The target was an RNA polymerase sigma-70 factor of the sigma-E family from Actinomycetes, or possibly one domain of it. The site was a largely hydrophobic surface of helices and adjoining loops, with some charged residues among them.

Target sequence: MEDEEYHEYVRSALPVLRRLAYVLCQDGHRADDLVQNALVKLYLAWDKARRAENRNAYARTVLVRVFLSERRANWARRVVLVDRLPEQASVPGPDPAATLALRAALATLPPKQRAALVLRYYADLSVDETAEALGCPANTVKSHTARGIAALRRVLPEEVAATQDWSGR

Starting minibinder, 82 residues: DEFDEAIKEIRKQKEELAKRMGEPDLSNSEMLNILGGLLDLIQKVFKYLEDPDLTPEQRAEFEALAKTLIKMAKKLLDEMAQ

This is the structural model for those sequences.
């Protein structure tokens, strides 16, 4: 209802939402489109979002749900506009999950596993909060998390004694 | 020379990450941060190992660093899986 309250919230939340989108996507343009789509949905549901016990978790849930749904449907290039959306972005401070190597490793994961790891470890959500965000049971979150970690472990070399064999034989 | 300086710097960063890994009550985001640092160092070490100008001694140093960094990353991932 209050456009100014929405804009103030978005201004404060946008840096985190953009970082999450960047980790979820391999492409900066796709990440920006994802954020814009999520902000549109957040605006349309603002009465519900502003009343949520954890407004930040609600917004992150919207972001992740848009990410997962757009991978199922073709990534449609849509005009993603609500009045007064902030378009410029700067990533504040150090971003521990945005390292090039970590983002590349996370990009090898299936989308639901990547989303679970990002919510659990980058956003520090609990298993239950992540389950609510993903719309699945807590045991499913645990399974996605465990499989994602196992997949990250397999990216690492098994041994170094044969480094020449690993590095390009 | 350049490789010796890189070895020294990578060893310093590895020791800093090892100290952080040993701290009690690491949060999920801190564990992810440390993992990112380890992966960056592993990638850097393997980049150096591709260089044909390494002496045998420098190659051994980079290989030892890679072995340690990979073990640290695997240990951290095992802890994250718990």

The binder met this site with its second and third helices. Each trial made one or two swaps in the working design, the best binder found up to that point. All structures, and all verdicts on whether binding rose, fell or held, were computed rather than measured.

Trial 1 swapped phenylalanine 46 to aspartate and methionine 80 to isoleucine, and predicted affinity fell sharply from that of the starting design. Binder Phe46 had rested on target Pro157, while binder Met80 had lain against target Tyr121 and hydrogen-bonded to it through its own backbone. The variant could not be placed reliably on the target, so neither swap could be singled out.

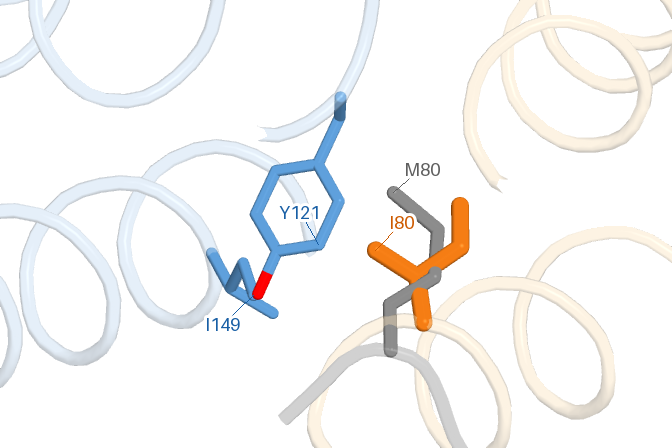
Methionine 80 to isoleucine, with the old side chain gray, the new one orange, and target Tyr121 and Ile149 blue. In every panel, a dashed line is a polar contact in that particular model; the discussion ignores those that don't recur across predictions.

Trial 2 changed phenylalanine 46 to arginine, and modelled binding went up. This second-helix position traded its contact with target Pro157 for one with target Trp166, and the backbone of binder Gly36 gained a hydrogen bond to target Thr99. Arginine's long chain and flat, charged tip can lie well against an aromatic ring, which may have helped. Arg46 was carried forward.

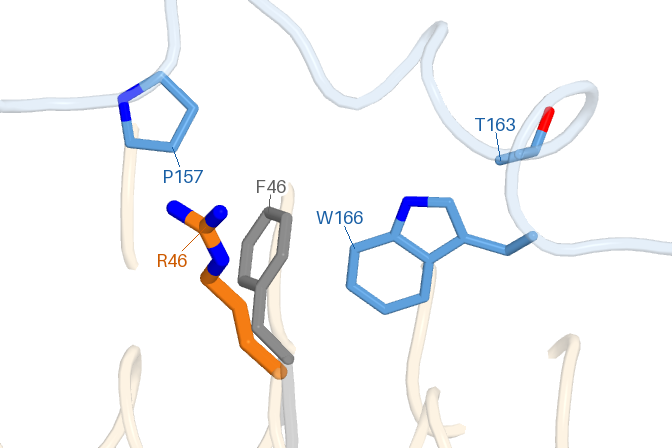
Phenylalanine 46 to arginine, with target Pro157, Thr163 and Trp166.

Trial 3, asparagine 28 to phenylalanine with arginine 59 to phenylalanine, was predicted to give a far poorer binder than the working design. Binder Asn28 had touched target Tyr121 and hydrogen-bonded with target Arg120 and Asp124. The new ring lay instead against target Leu117, Arg120, Thr145 and Ile149, and neighbouring binder Ser29 lost its hydrogen bonds. Position 59 had no lasting contact either way, so disruption of this polar network seemed the likelier cause.

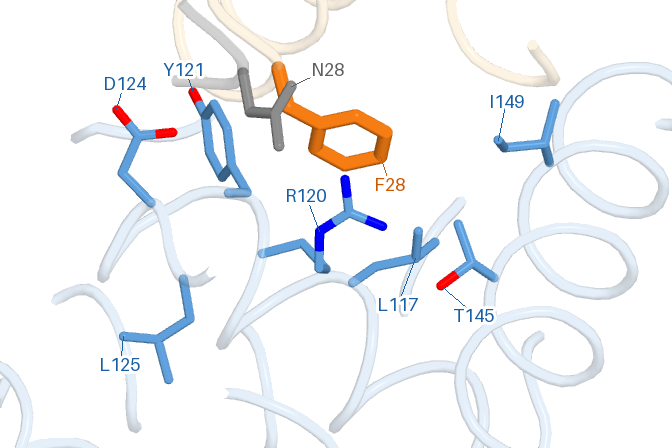
Asparagine 28 to phenylalanine, with target residues including Arg120, Tyr121 and Asp124.

In trial 4, swapping arginine 59 to valine and methionine 80 to leucine weakened predicted binding. On the binder, Leu80 preserved the contacts with target Tyr121, and Val59 reached target Trp166. However, binder Gly36 lost its bond to target Thr99, and binder Lys74 left target Arg153. These indirect losses may have outweighed the new packing.

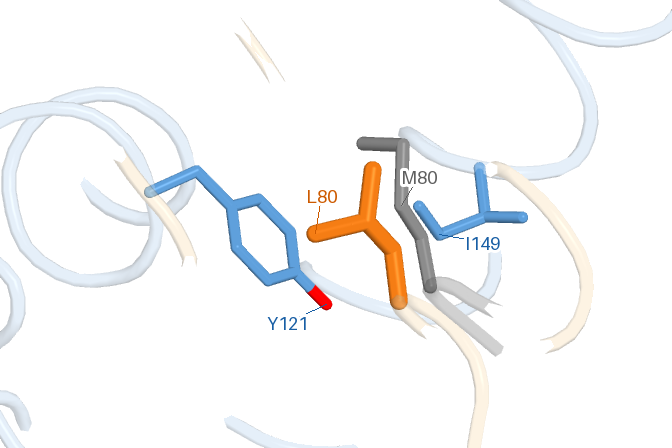
Methionine 80 to leucine, with target Tyr121 and Ile149.

For trial 5, glutamate 63 to aspartate and alanine 73 to phenylalanine, the computed verdict was a loss. Binder position 63 only grazed the target before and after. Binder Phe73 touched target Leu156 as alanine had, but the binder shifted, and its Ile70 came away from target Pro157. There may have been too little room for a ring at position 73.

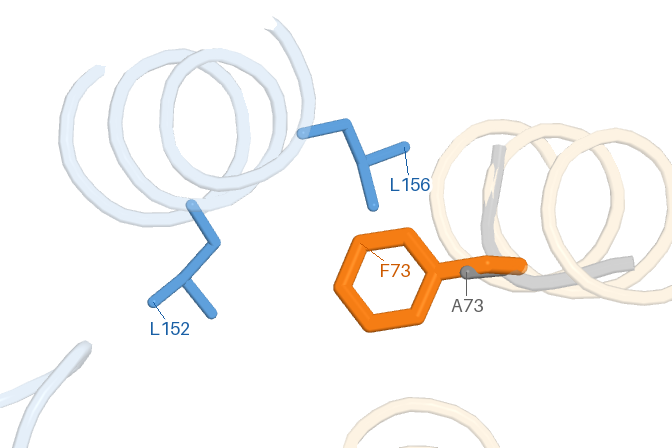
Alanine 73 to phenylalanine, with target Leu152 and Leu156.

With leucine 39 swapped to phenylalanine in trial 6, the binder was expected to bind about as avidly as the working design. The ring kept leucine's contacts with target Ala101 and Leu102 and extended to target Ala105 and Leu156. The extra packing brought no clear benefit, and the working design kept leucine.

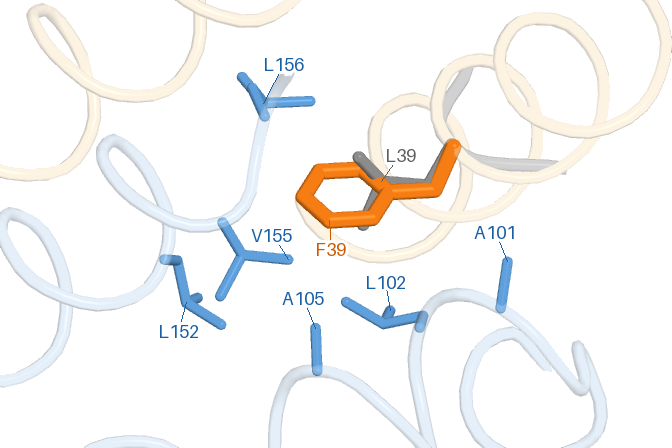
Leucine 39 to phenylalanine, with target residues including Ala101, Leu102, Ala105 and Leu156.

Trial 7 changed leucine 39 to methionine and aspartate 78 to leucine, and predicted affinity dropped steeply. Methionine touched the same target residues as leucine had. Binder Asp78, however, had formed a salt bridge with target Arg153, and its uncharged replacement found no stable partner. Losing that pairing plausibly hurt, although the hydrogen bond from binder Gly36 also disappeared.

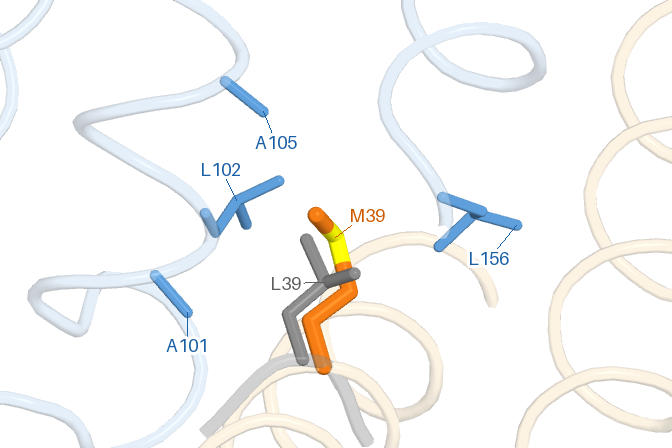
Leucine 39 to methionine, with target Ala101, Leu102, Ala105 and Leu156.

Trial 8 swapped asparagine 28 to leucine and lysine 74 to alanine, and modelled binding went far down. Binder Lys74 had lain along target Arg153 and Leu156, bonded to the backbone of target Pro157 and paired with target Glu158. Alanine lacked that reach and charge, and leucine lacked asparagine's polar amide. With no dependable model of the complex, the cause remained uncertain.

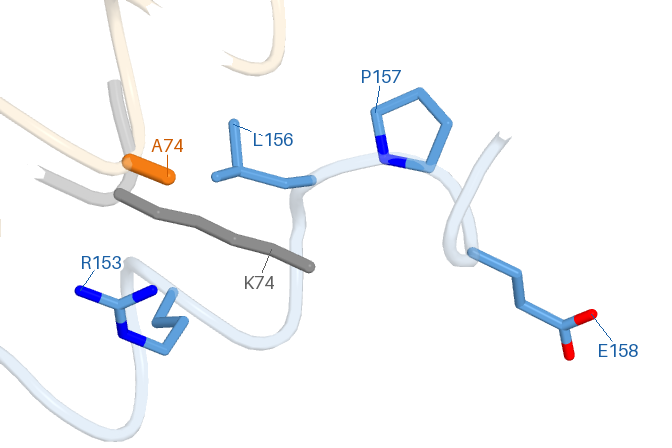
Lysine 74 to alanine, with target Arg153, Leu156, Pro157 and Glu158.

Trial 9, leucine 32 to phenylalanine with glutamate 50 to glutamine, was predicted to yield a better binder. In the binder's second helix, Leu32 had nestled among target Leu102, Tyr121 and Tyr122; phenylalanine kept these partners and added target Leu106. Position 50 made no persistent contact in either form. Fuller filling of a hydrophobic, aromatic patch was the natural reading, though the swaps were not separated. Both joined the working design.

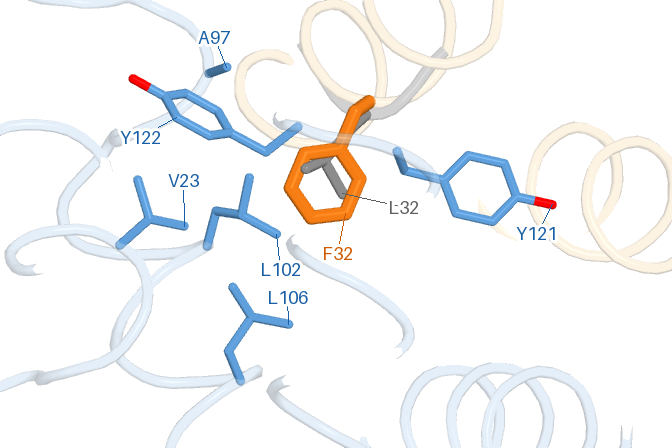
Leucine 32 to phenylalanine, with target residues including Leu102, Leu106, Tyr121 and Tyr122.

In trial 10, asparagine 28 to phenylalanine, now alone, greatly weakened predicted binding. The ring still touched target Tyr121, but the hydrogen bond to the backbone of target Arg120 was gone. This swap therefore needed no partner to do harm, perhaps because a bulky nonpolar group suited this partly polar spot badly.

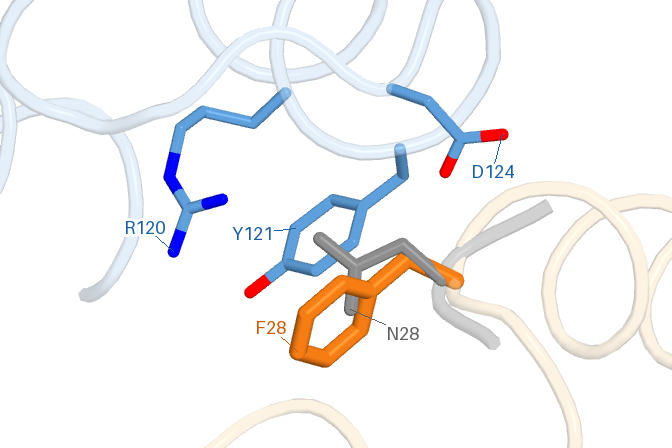
Asparagine 28 to phenylalanine, with target Arg120, Tyr121 and Asp124.

For trial 11, leucine 39 to valine and aspartate 78 to glutamine, the prediction was a loss of binding. The shorter valine retained target Ala101 but no longer reached target Leu102, and glutamine gave up the salt bridge to target Arg153. Thinner packing, the missing charge or both could have been responsible.

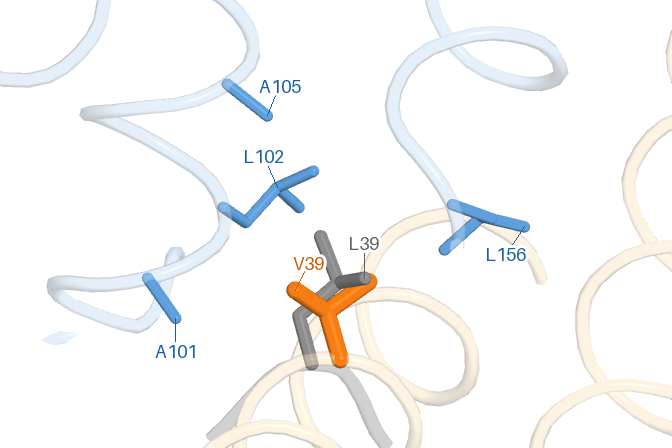
Leucine 39 to valine, with target Ala101, Leu102, Ala105 and Leu156.

After trial 12 swapped asparagine 28 to threonine and leucine 39 to isoleucine, the binder was expected to bind much less avidly. Threonine hydrogen-bonded to target Asp124 in place of target Arg120, while isoleucine, like valine, lost touch with target Leu102. Both new residues branch close to the backbone, a shape that helices tend to disfavor and that may have fitted poorly here.

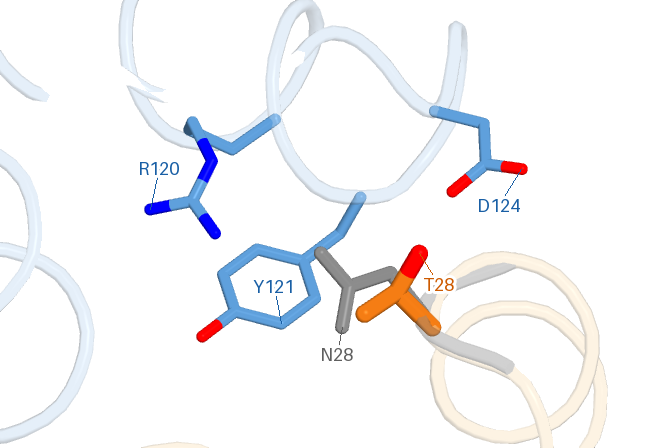
Asparagine 28 to threonine, with target Arg120, Tyr121 and Asp124.

Trial 13 changed phenylalanine 3 to histidine and leucine 39 to phenylalanine, and predicted affinity rose. Binder Phe39 again added target Ala105 and Leu156 to leucine's contacts, and binder Leu35 met target Leu102. Position 3, in the binder's first helix, had no settled target contact before or after. The same ring had been neutral in trial 6, so the gain may have depended on His3 or on the swaps adopted since; the contacts did not settle which. Both swaps were kept.

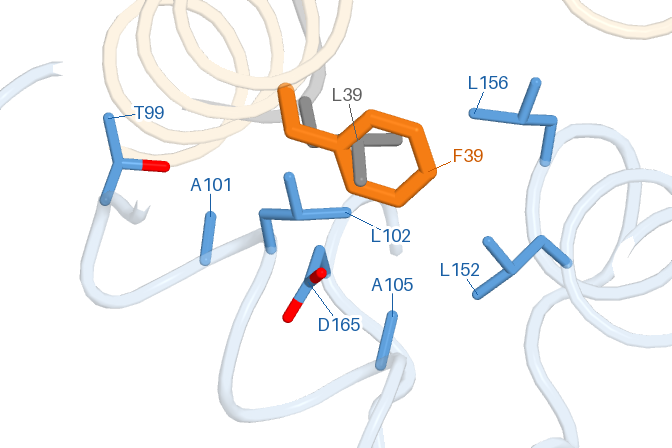
Leucine 39 to phenylalanine, with target residues including Thr99, Ala101, Leu102, Ala105 and Leu156.

Trial 14 swapped leucine 49 to valine, and modelled binding stayed essentially flat. Neither side chain engaged the target consistently, and the loss of contact between binder Gln43 and target Ala101 appeared to cost little. The swap was not adopted.

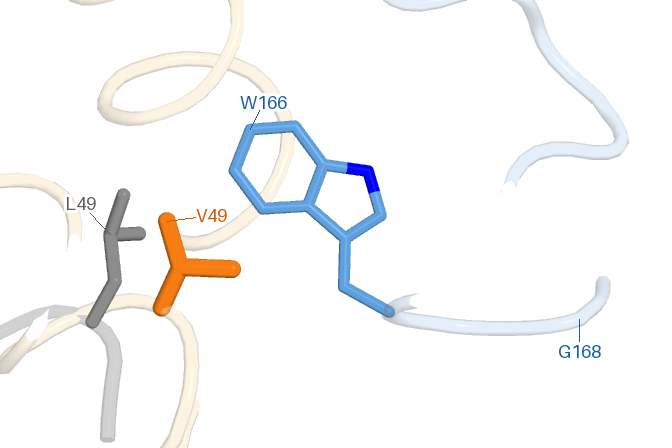
Leucine 49 to valine, with target Trp166 and Gly168.

Trial 15, phenylalanine 32 to asparagine with lysine 74 to arginine, was predicted to produce a much poorer binder. Asparagine held on to target Tyr121 and Tyr122 but surrendered the ring's contacts with target Val23, Ala97, Leu102 and Leu106. Arginine stayed near the like-charged target Arg153 and lost target Leu156, though it bonded to the backbone of target Pro157. A small polar residue in a hydrophobic patch was the likelier problem, but either swap could have contributed.

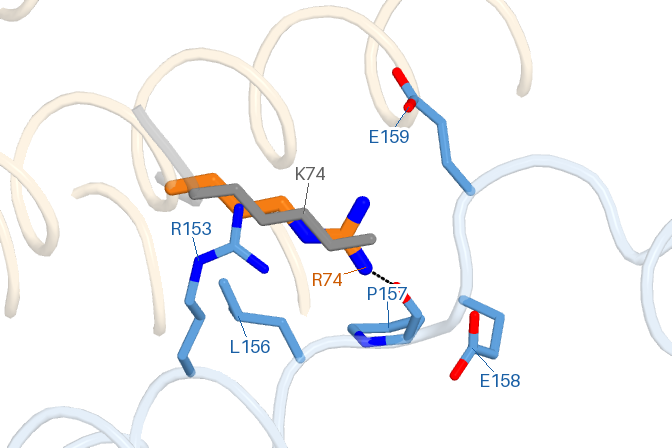
Lysine 74 to arginine, with target residues including Arg153, Leu156 and Pro157.

In trial 16, asparagine 28 to glycine and asparagine 33 to serine had little effect on predicted binding. Serine touched target Ala97 just as asparagine had. Glycine lost target Arg120 and Tyr121 but bonded through its backbone to target Asp124, while binder Met31 came against target Tyr121, possibly compensating. The Asn28 side chain thus seemed dispensable in this setting. The working design stayed unchanged.

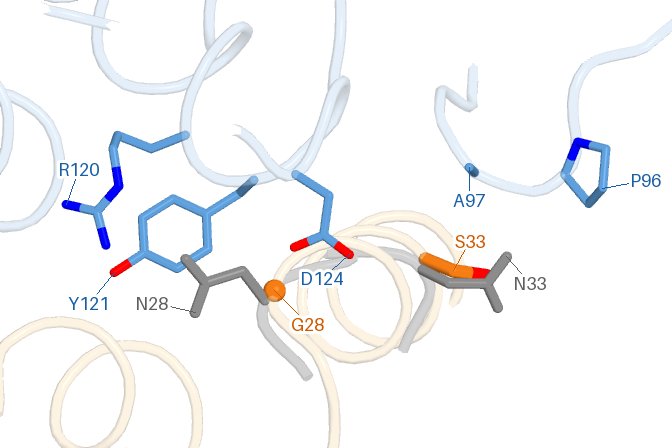
Asparagine 28 to glycine and asparagine 33 to serine, with target Pro96, Ala97, Arg120, Tyr121 and Asp124.

For trial 17, asparagine 28 to threonine and phenylalanine 32 to leucine, the computed result was a large loss. Threonine kept the bond to target Arg120 this time and added one to target Asp124, whereas leucine fell short of target Val23, Ala97 and Leu106. Reduced packing at position 32 was a plausible cause, though threonine had also featured in the steep fall of trial 12.

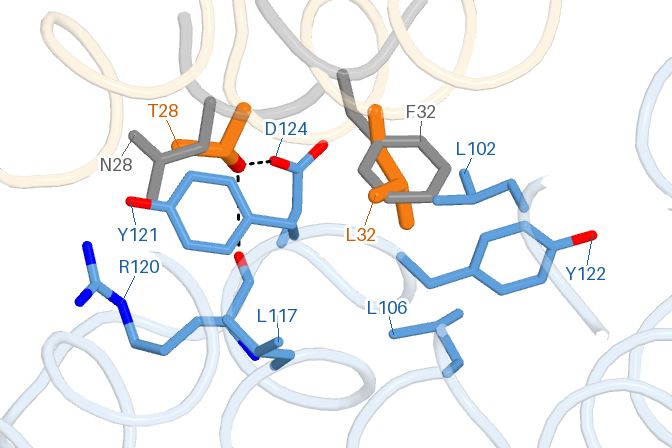
Phenylalanine 32 to leucine and asparagine 28 to threonine, with target residues including Leu102, Leu106, Arg120, Tyr121 and Asp124.

The best design overall came from trial 13. It carried His3, Phe32, Phe39, Arg46 and Gln50, had a confidently modelled interface, and was predicted to bind far better than the start.

Final sequence: DEHDEAIKEIRKQKEELAKRMGEPDLSNSEMFNILGGLFDLIQKVRKYLQDPDLTPEQRAEFEALAKTLIKMAKKLLDEMAQ

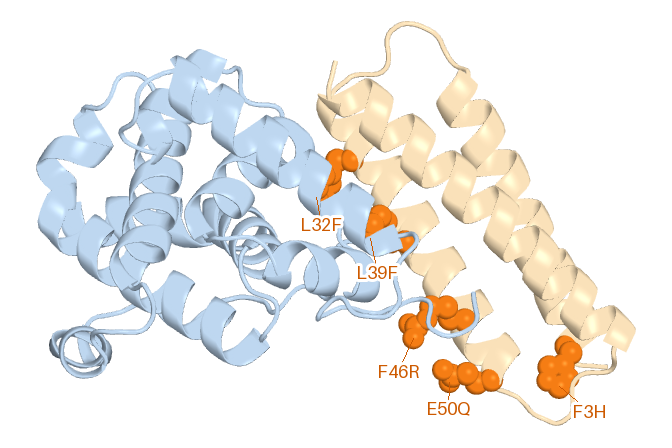
The final complex, with the target pale blue, the binder pale orange and the side chains that differ from the start as orange spheres.

Taken together, the predictions favored large hydrophobic side chains on the binder's second helix: Phe32 against target Leu102, Leu106, Tyr121 and Tyr122, and, in the later background, Phe39 spanning target Ala101, Leu102, Ala105 and Leu156. Nearby, they favored asparagine at binder position 28, with glycine tolerated, and an intact backbone bond between binder Ser29 and target Tyr121. Arginine was preferred to phenylalanine at binder position 46, although its contact with target Trp166 did not persist in the final model.

On the third helix, the favored design kept a small Ala73 against target Leu156, a long Lys74 and a hydrophobic Leu77 alongside target Arg153, an acidic Asp78 paired with that arginine, and Met80 on target Tyr121. The clearest thing to avoid was phenylalanine at binder position 28. With less certainty, since the swaps came in pairs, the predictions also disfavored leucine or threonine at 28, smaller or polar residues at 32, valine or isoleucine at 39, bulk at 73, an uncharged residue at 78, and the replacements tried at 74 and 80.